# Designing a nanobody against a KTSC domain-containing protein

The target is a KTSC domain-containing protein: MSETTAPRIRLDDVESSQIHSIGHDPATSTLAIRFTKGYGAKRGPGSLYHYSNFSPAEFEAFKAADSLGKHFGQYIKPFPAKYPYHKVAEEQQAA

The starting nanobody, numbered sequentially along its chain: QVQLVETGGGLVQPGGSLRLSCTASGFTDDNNPMNWVRQAPGKGLEWLSGISGNGKITYYVDSVKGRFTISRDNAKNTLYLQMNSLQPDDTAVYFCARPDDSPSSPGGYFAYWGQGTQVTVSS

The predicted pose of the binder on its target:
């Protein structure tokens, strides 16, 4: 029996130096953030994280923020007891 | 160079009140989110409350909601915790803590801690 994996959450690309793409599953109140990796012209998608207890209203506020990176650092990142999180294990390349 | 200093702890009777302060110095920005965390004798760290950089959003663990109030005065770089209706199981060392400011960090460990201030609630 395979481990239960978190359902995939559709990600939409965003304009941010820290955040590559974000998504939300309102049925589970789960925020998904893919952070950037690299810098300059080599910047691309990095690791994917899921944050629990993140309501649809909170996601709308996040999407509407002038700076997604600043919003994350001010309202989400510092509060791990409110928004427990984990790194999402992503599929390995098939052999 | 960077420093967080808690004050305001002490001995208080059950039902009493204390106000803790945490003064930040040496940081290059002054609007970072701040948190209160405590450690009771023989126990692990317990997060209690958090406040956004501008002070407008606050969070509390359920066990202190309604009794404790977090606030801040950014002009003074000072974080506060007003503690009312204190009970013996609130006895702990109380720390202020501030998150890592790495832009790629996914969350929520605290890179900077004060030395702590002792609160003892005893009849």
């Amino acid at each position: 029996m395979s481990e239960t994996t978190a359902p995939r959450i559709r990600l939409d690309d965003v304009e941010s130096s820290q955040i590559h793409s974000i998504g939300h599953d309102p049925a589970t109140s789960t925020l998904a953030i893919r952070f950037t990796k690299g810098y300059g012209a080599k910047r691309g998608p990095g690791s994917l994280y899921h944050y629990s207890n993140f309501s649809p209203a909170e996601f709308e506020a996040f999407k509407a923020a002038d700076s997604l990176g600043k919003h994350f650092g001010q309202y989400i990142k510092p509060f791990p007891a409110k928004y427990p999180y984990h790194k999402v294990a992503e599929e390995q390349q098939a052999a | 160079q960077v420093q967080l200093v808690e004050t305001g702890g002490g001995l208080v009777q059950p039902g009493g009140s204390l106000r803790l302060s945490c003064t930040a110095s040496g940081f290059t920005d002054d609007n970072n989110p701040m948190n209160w965390v405590r450690q009771a004798p023989g126990k692990g760290l317990e997060w209690l409350s958090g406040i956004s950089g501008n002070g407008k959003i606050t969070y509390y663990v359920d066990s202190v909601k309604g009794r404790f109030t977090i606030s801040r005065d950014n002009a003074k770089n000072t974080l506060y915790l007003q503690m009312n209706s204190l009970q013996p199981d609130d006895t702990a060392v109380y720390f202020c803590a501030r998150p890592d400011d790495s832009p790629s960090s996914p969350g929520g460990y605290f890179a900077y801690w004060g030395q702590g201030t002792q609160v003892t609630v005893s009849s």

Every structure and binding outcome here is predicted rather than measured.

## 1. G107A

The binder's Gly107 sits in CDR3, with no assignable contacts because the starting design has no reliable pose. Is G107A better, worse or a tie?

Worse, by prediction. The alanine variant also lacks a clear pose, so contacts cannot explain the result. The starting design remains the running best.

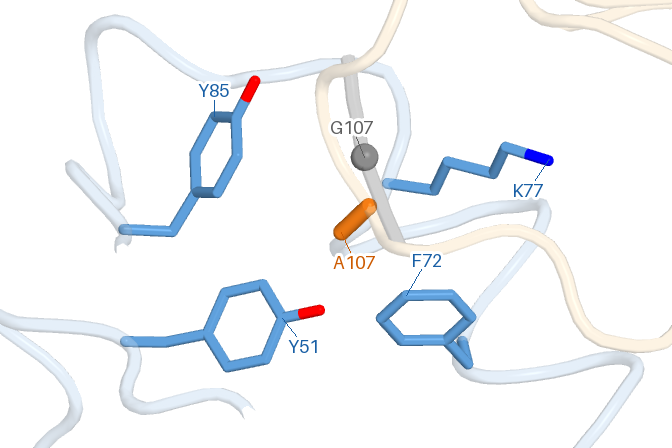
G107A, with the old residue in gray, the new side chain in orange, and target Tyr51, Phe72, Lys77 and Tyr85 in blue. Here and below, any dashes link polar atoms that lie close in one sampled model; only those that persist from model to model count as bonds in the text.

## 2. Y59H and P99V

Neither Tyr59 in the binder's CDR2 nor Pro99 in its CDR3 has a defined partner yet. What happens to affinity when Y59H and P99V arrive together?

Predicted affinity rises sharply, and both substitutions are carried forward. A pose emerges, with His59 against target Phe79 and Lys82, and Val99 against target Pro78 and Pro80. A flat ring plausibly suits the phenylalanine, and a small hydrocarbon the prolines, but this design cannot divide the credit.

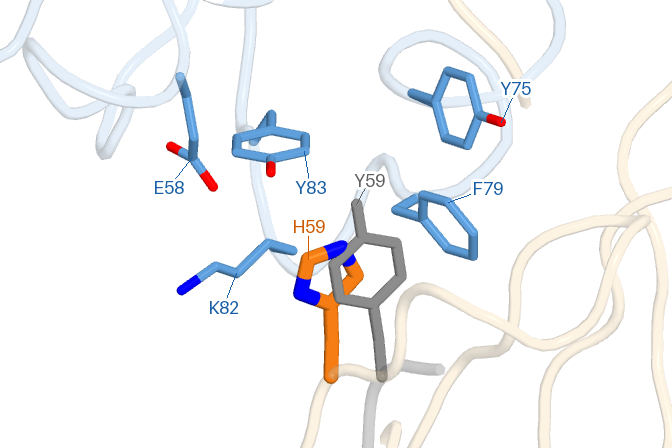
Y59H, with target Glu58, Tyr75, Phe79, Lys82 and Tyr83.

## 3. H59Q

The binder's His59 rests on target Phe79 and Lys82. Does H59Q undermine what the running best already does well?

Yes, severely, according to the prediction, and the binder no longer docks convincingly. Glutamine can hydrogen-bond much as histidine does but has no ring, which suggests that flat packing matters here.

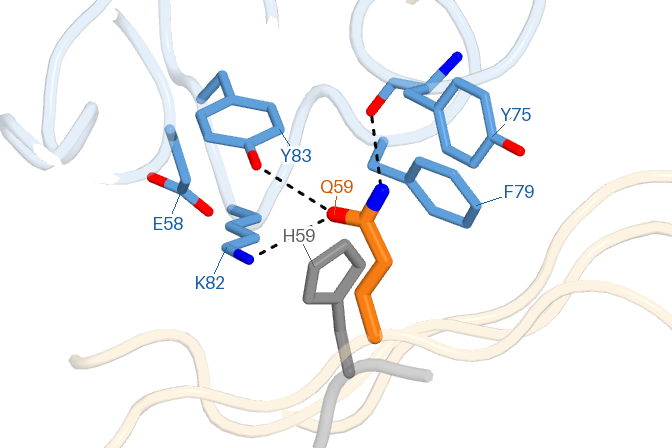
H59Q, with target Tyr75, Phe79, Lys82 and Tyr83.

## 4. S102D

Ser102, in the binder's CDR3, hydrogen-bonds through its backbone to target Lys77. After S102D, does the binder hold on more or less avidly?

More avidly, the prediction suggests, and Asp102 joins the running best. The backbone bond persists, binder Asp100 gains a salt bridge to Lys77, and the backbone of binder Pro103 bonds to target Gln18. Extra negative charge may help settle the loop around the lysine.

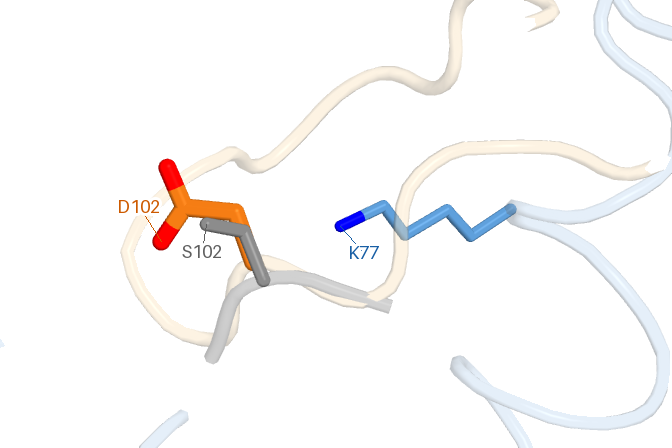
S102D, with target Lys77.

## 5. V99P

The binder's Val99 lies against target Pro78 and Pro80, and V99P restores the starting residue. Would this variant outcompete the running best?

No, it is predicted to lose badly, and its placement becomes uncertain. This reversal shows that valine matters even with His59 present. Proline restricts the backbone and lacks an amide hydrogen, either of which could distort the base of CDR3.

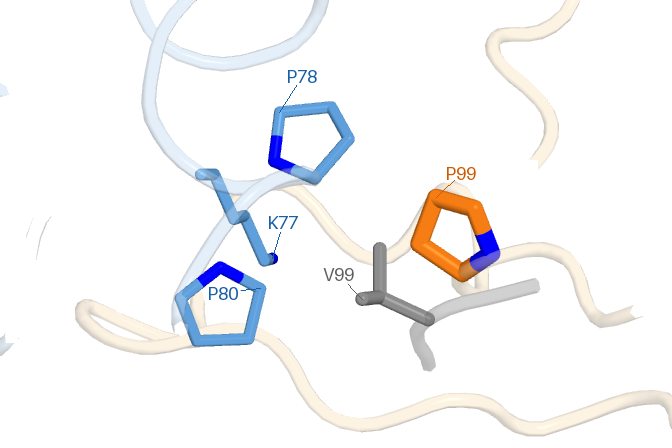
V99P, with target Lys77, Pro78 and Pro80.

## 6. F110S

Phe110, in the binder's CDR3, presses on target Pro80. On a budget that covers only improved binders, does F110S qualify?

It doesn't: modelled binding drops steeply. Ser110 finds no lasting partner and the pose shifts. CDR3 gains hydrogen bonds to target Tyr49, Tyr51 and Tyr85, but binder Pro33 leaves target Gln74 and Phe79, and binder Ser52 leaves target Tyr75. The aromatic contact with proline probably helps orient the whole nanobody.

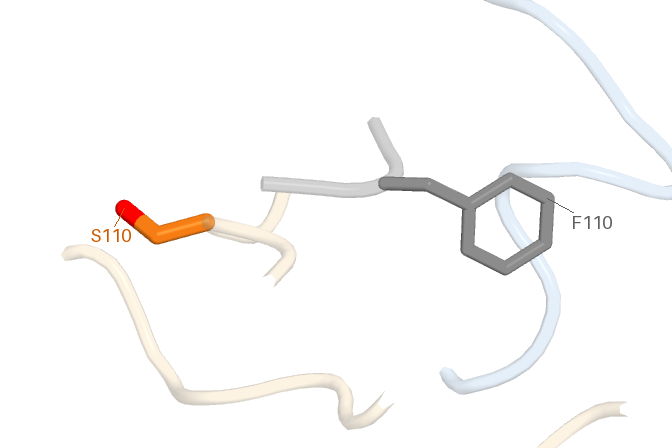
F110S, with the earlier binder overlaid on the variant's pose and no target residue near enough to draw.

## 7. G107P

In the running best, Gly107 only grazes target Tyr51, Lys77 and Tyr85. Does G107P come out ahead, behind or level?

Far behind, in the prediction. Pro107 does pack against target Tyr49 and Tyr85, so the contacts alone do not explain the loss. Its rigid ring may force an awkward shape on CDR3.

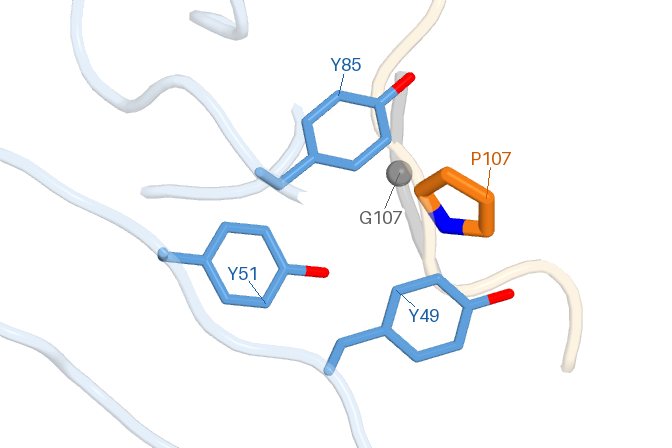
G107P, with target Tyr49, Tyr51 and Tyr85.

## 8. I51D

Ile51, in the binder's CDR2, makes only glancing contact with target Phe79. How does affinity respond to I51D?

Computed affinity falls. Asp51 brushes Phe79 just as lightly, and the backbone of binder Ser52 even gains a hydrogen bond to target Gln74. The cost may be internal, since this position usually faces the nanobody's core, where a charge fits poorly.

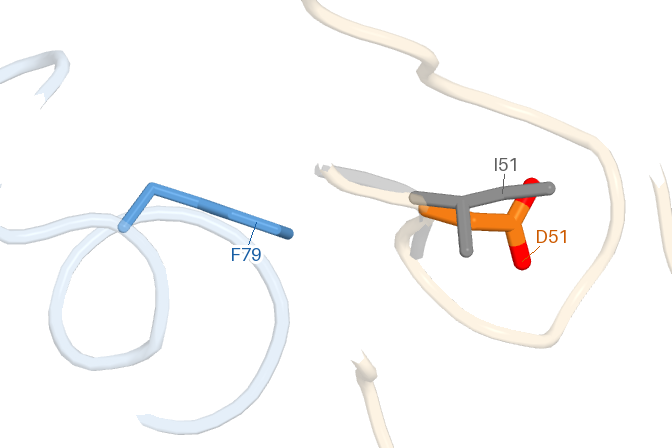
I51D, with target Phe79.

## 9. G107I

G107I puts a branched hydrocarbon where binder Gly107 skims target Tyr51, Lys77 and Tyr85. Does it undercut the running best or build on it?

It undercuts it, with weaker predicted binding. Like proline, isoleucine reaches target Tyr49 and Tyr85. Nonpolar contact alone apparently does not repay the loss of glycine's flexibility.

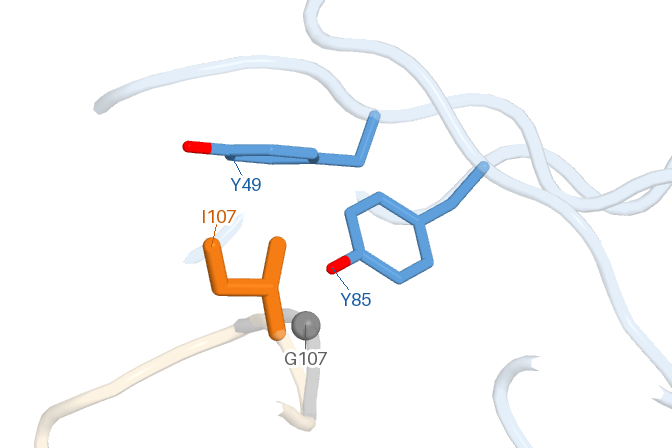
G107I, with target Tyr49 and Tyr85.

## 10. P33E and G53T

The binder's Pro33, in CDR1, nestles against target Gln74, Pro78 and Phe79, while its Gly53, in CDR2, just reaches Gln74. After P33E and G53T, is binding more or less avid?

Much less avid, by prediction, and no dependable pose remains. Glutamate may be a poor match for a largely nonpolar patch, or threonine may crowd CDR2. This design cannot separate the two.

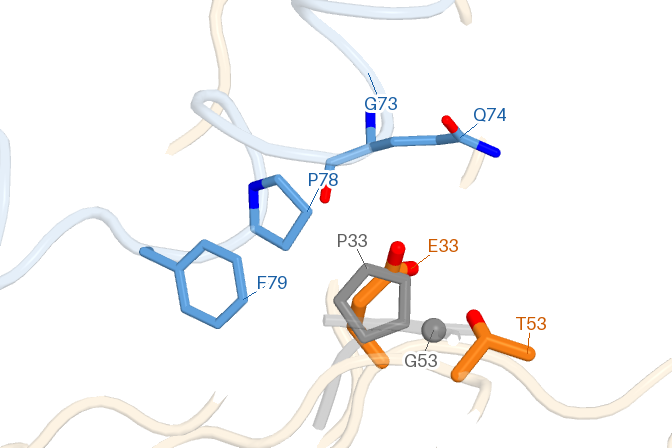
P33E and G53T, with target Gly73, Gln74, Pro78 and Phe79.

## 11. D102S and S105D

Binder Asp102 and Ser105 both hydrogen-bond to target Lys77 through their backbones. Would D102S with S105D, which moves the negative charge along CDR3, outcompete the running best?

No, it is expected to lose. Those backbone bonds survive, but binder Asp100 loses its salt bridge to Lys77, and binder Pro103 its bond to target Gln18. Both had arrived with S102D, suggesting that aspartate at 105 cannot stand in for aspartate at 102.

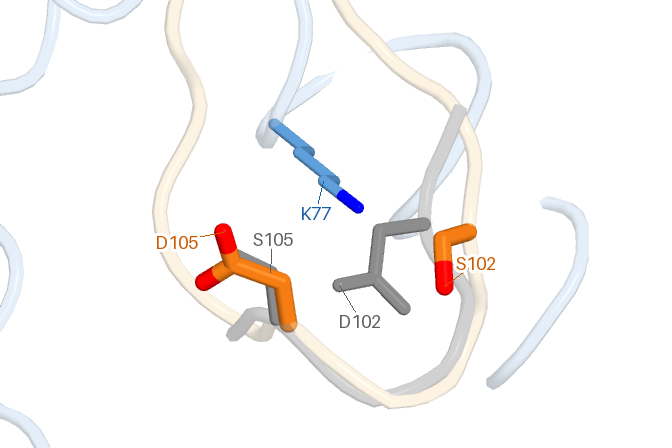
D102S and S105D, with target Lys77.

## 12. V99L

V99L lengthens the binder side chain that meets target Pro78 and Pro80, while keeping it nonpolar. If only stronger binders are worth making, does it make the cut?

No, predicted binding plunges, and the binder has no clear position on the target. With proline also disfavored, the site seems to need valine's compact, branched shape as well as its hydrophobicity.

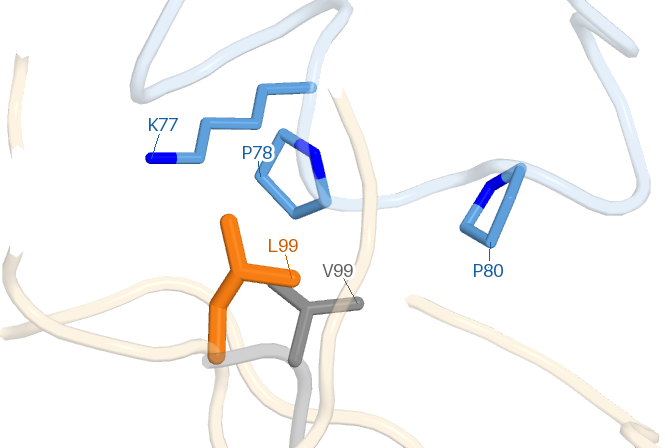
V99L, with target Lys77, Pro78 and Pro80.

## 13. N35V

Asn35, in the binder's CDR1, hydrogen-bonds to the backbone of target Pro78. Should N35V be tagged better, worse or tied?

Far worse, as modelled. Valine touches Pro78 but cannot make that bond. Binder Trp47 now bonds to the Pro78 backbone and meets target Pro80, and the backbone of binder Asn31 bonds to target Gln74. However, binder Pro33, Ser52 and Pro103 lose target Phe79, Tyr75 and Gln18, respectively. Asparagine's bond probably keeps the surfaces aligned.

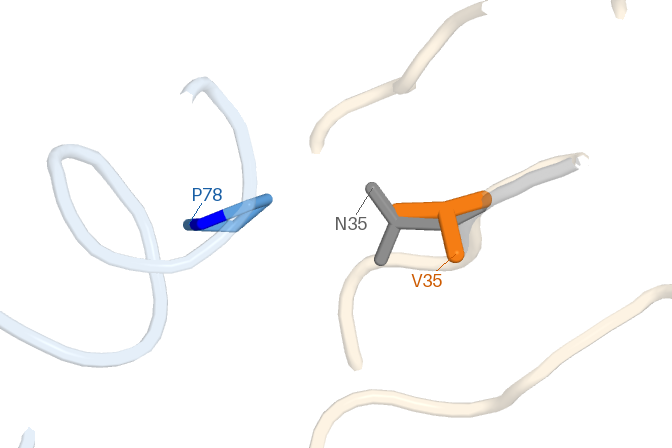
N35V, with target Pro78 and the earlier binder overlaid on the variant's pose.

## 14. P33K

P33K places a long, positive side chain where binder Pro33 meets target Gln74, Pro78 and Phe79. What does that do to affinity?

Predicted affinity falls a long way, leaving no trustworthy pose. With this substitution made alone, the loss traces to position 33. Lysine probably cannot reproduce proline's snug fit against the target's rings.

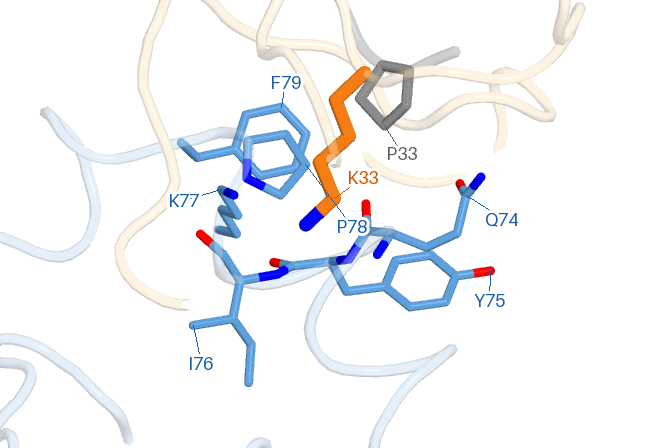
P33K, overlaid on the earlier design's pose, with target residues Gln74 through Phe79.

## 15. G107E

Binder Gly107 lies at the edge of contact with target Tyr51, Lys77 and Tyr85. Does G107E undermine the running best?

No, it builds on it: predicted binding improves, and Glu107 is kept. It packs against target Tyr49 and Tyr85 and hydrogen-bonds to Tyr49. Alanine, proline and isoleucine side chains cannot make such a bond, which may be the difference.

Elsewhere, binder Val99 gains contact with target Lys77, and binder Pro106 with target Phe72. In exchange, binder Pro33 leaves target Gln74, and the Asp100 salt bridge and Pro103 bond that the binder gained with S102D disappear.

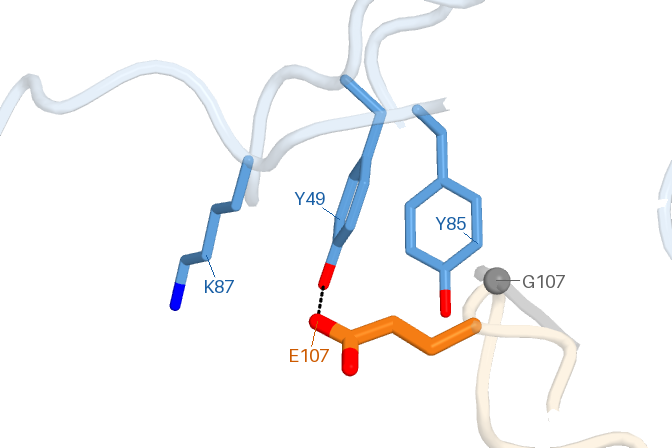
G107E, with target Tyr49, Tyr85 and Lys87.

## 16. P33Q

Binder Pro33 now rests on target Pro78 and Phe79. With the uncharged P33Q substitution, does the binder grip more or less avidly?

Far less avidly, the prediction indicates, and the pose becomes unresolved. Charge alone is therefore unlikely to explain the glutamate and lysine results. All three replacements are long, polar and flexible, which points to a need for proline's compact ring.

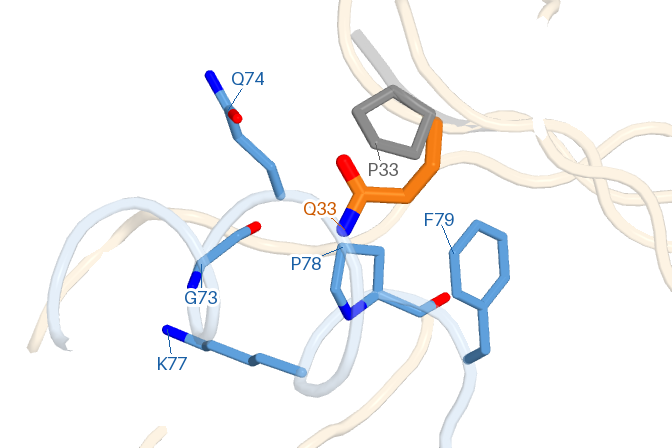
P33Q, overlaid on the earlier design's pose, with target Gln74, Lys77, Pro78 and Phe79.

## 17. D30S

Asp30, in the binder's CDR1, has no consistent contact with the target. Would the D30S variant outcompete the running best?

Probably not: they are predicted to be evenly matched, so Asp30 stays. Ser30 has no regular partner either, which likely explains the tie. The backbone of binder Pro103 regains its bond to target Gln18 without evident benefit.

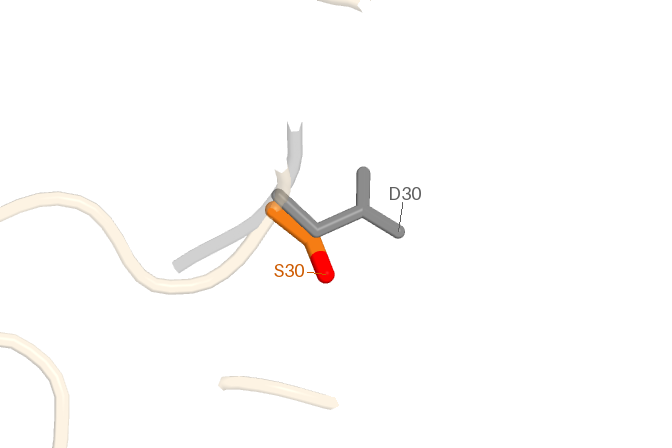
D30S, with no target residue near enough to draw.

## What this target wants from a binder

The best design overall carries Y59H, P99V, S102D and G107E: QVQLVETGGGLVQPGGSLRLSCTASGFTDDNNPMNWVRQAPGKGLEWLSGISGNGKITHYVDSVKGRFTISRDNAKNTLYLQMNSLQPDDTAVYFCARVDDDPSSPEGYFAYWGQGTQVTVSS

It is predicted to bind far better than the starting nanobody, with a confidently modelled interface.

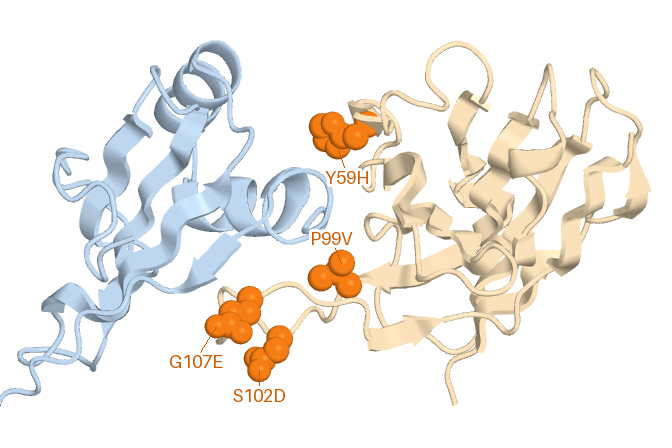
The final complex, with the target in pale blue, the binder in pale orange, and the Y59H, P99V, S102D and G107E side chains as orange spheres.

The predictions favor closely fitted rings and small nonpolar groups against the target's loop from Pro78 to Lys82. On the binder, that means proline at 33, histidine at 59, valine at 99 and phenylalanine at 110, with Asn35 bonding to the target backbone. Framework Trp47 covers target Ala81 and Lys82, and binder Ser52 and Ile57 meet target Tyr75, although these positions are untested.

Around target Lys77, the predictions favor backbone hydrogen bonds from binder Asp100, Asp102 and Ser105, with the added negative charge at 102. Binder Pro106 packs among target Phe35, Tyr49 and Phe72, while its backbone and that of binder Gly108 bond to target Tyr51 and Tyr85, respectively. Between them, position 107 does best with glutamate, which both packs and hydrogen-bonds.

The predictions disfavor long polar residues at binder position 33, valine at 35, aspartate at 51, losing the ring at 59 or 110, leucine or proline at 99, and purely nonpolar side chains at 107. Several of those variants gain contacts and still fare worse, so preserving the fit to the target's loop appears to matter more than adding interactions around it.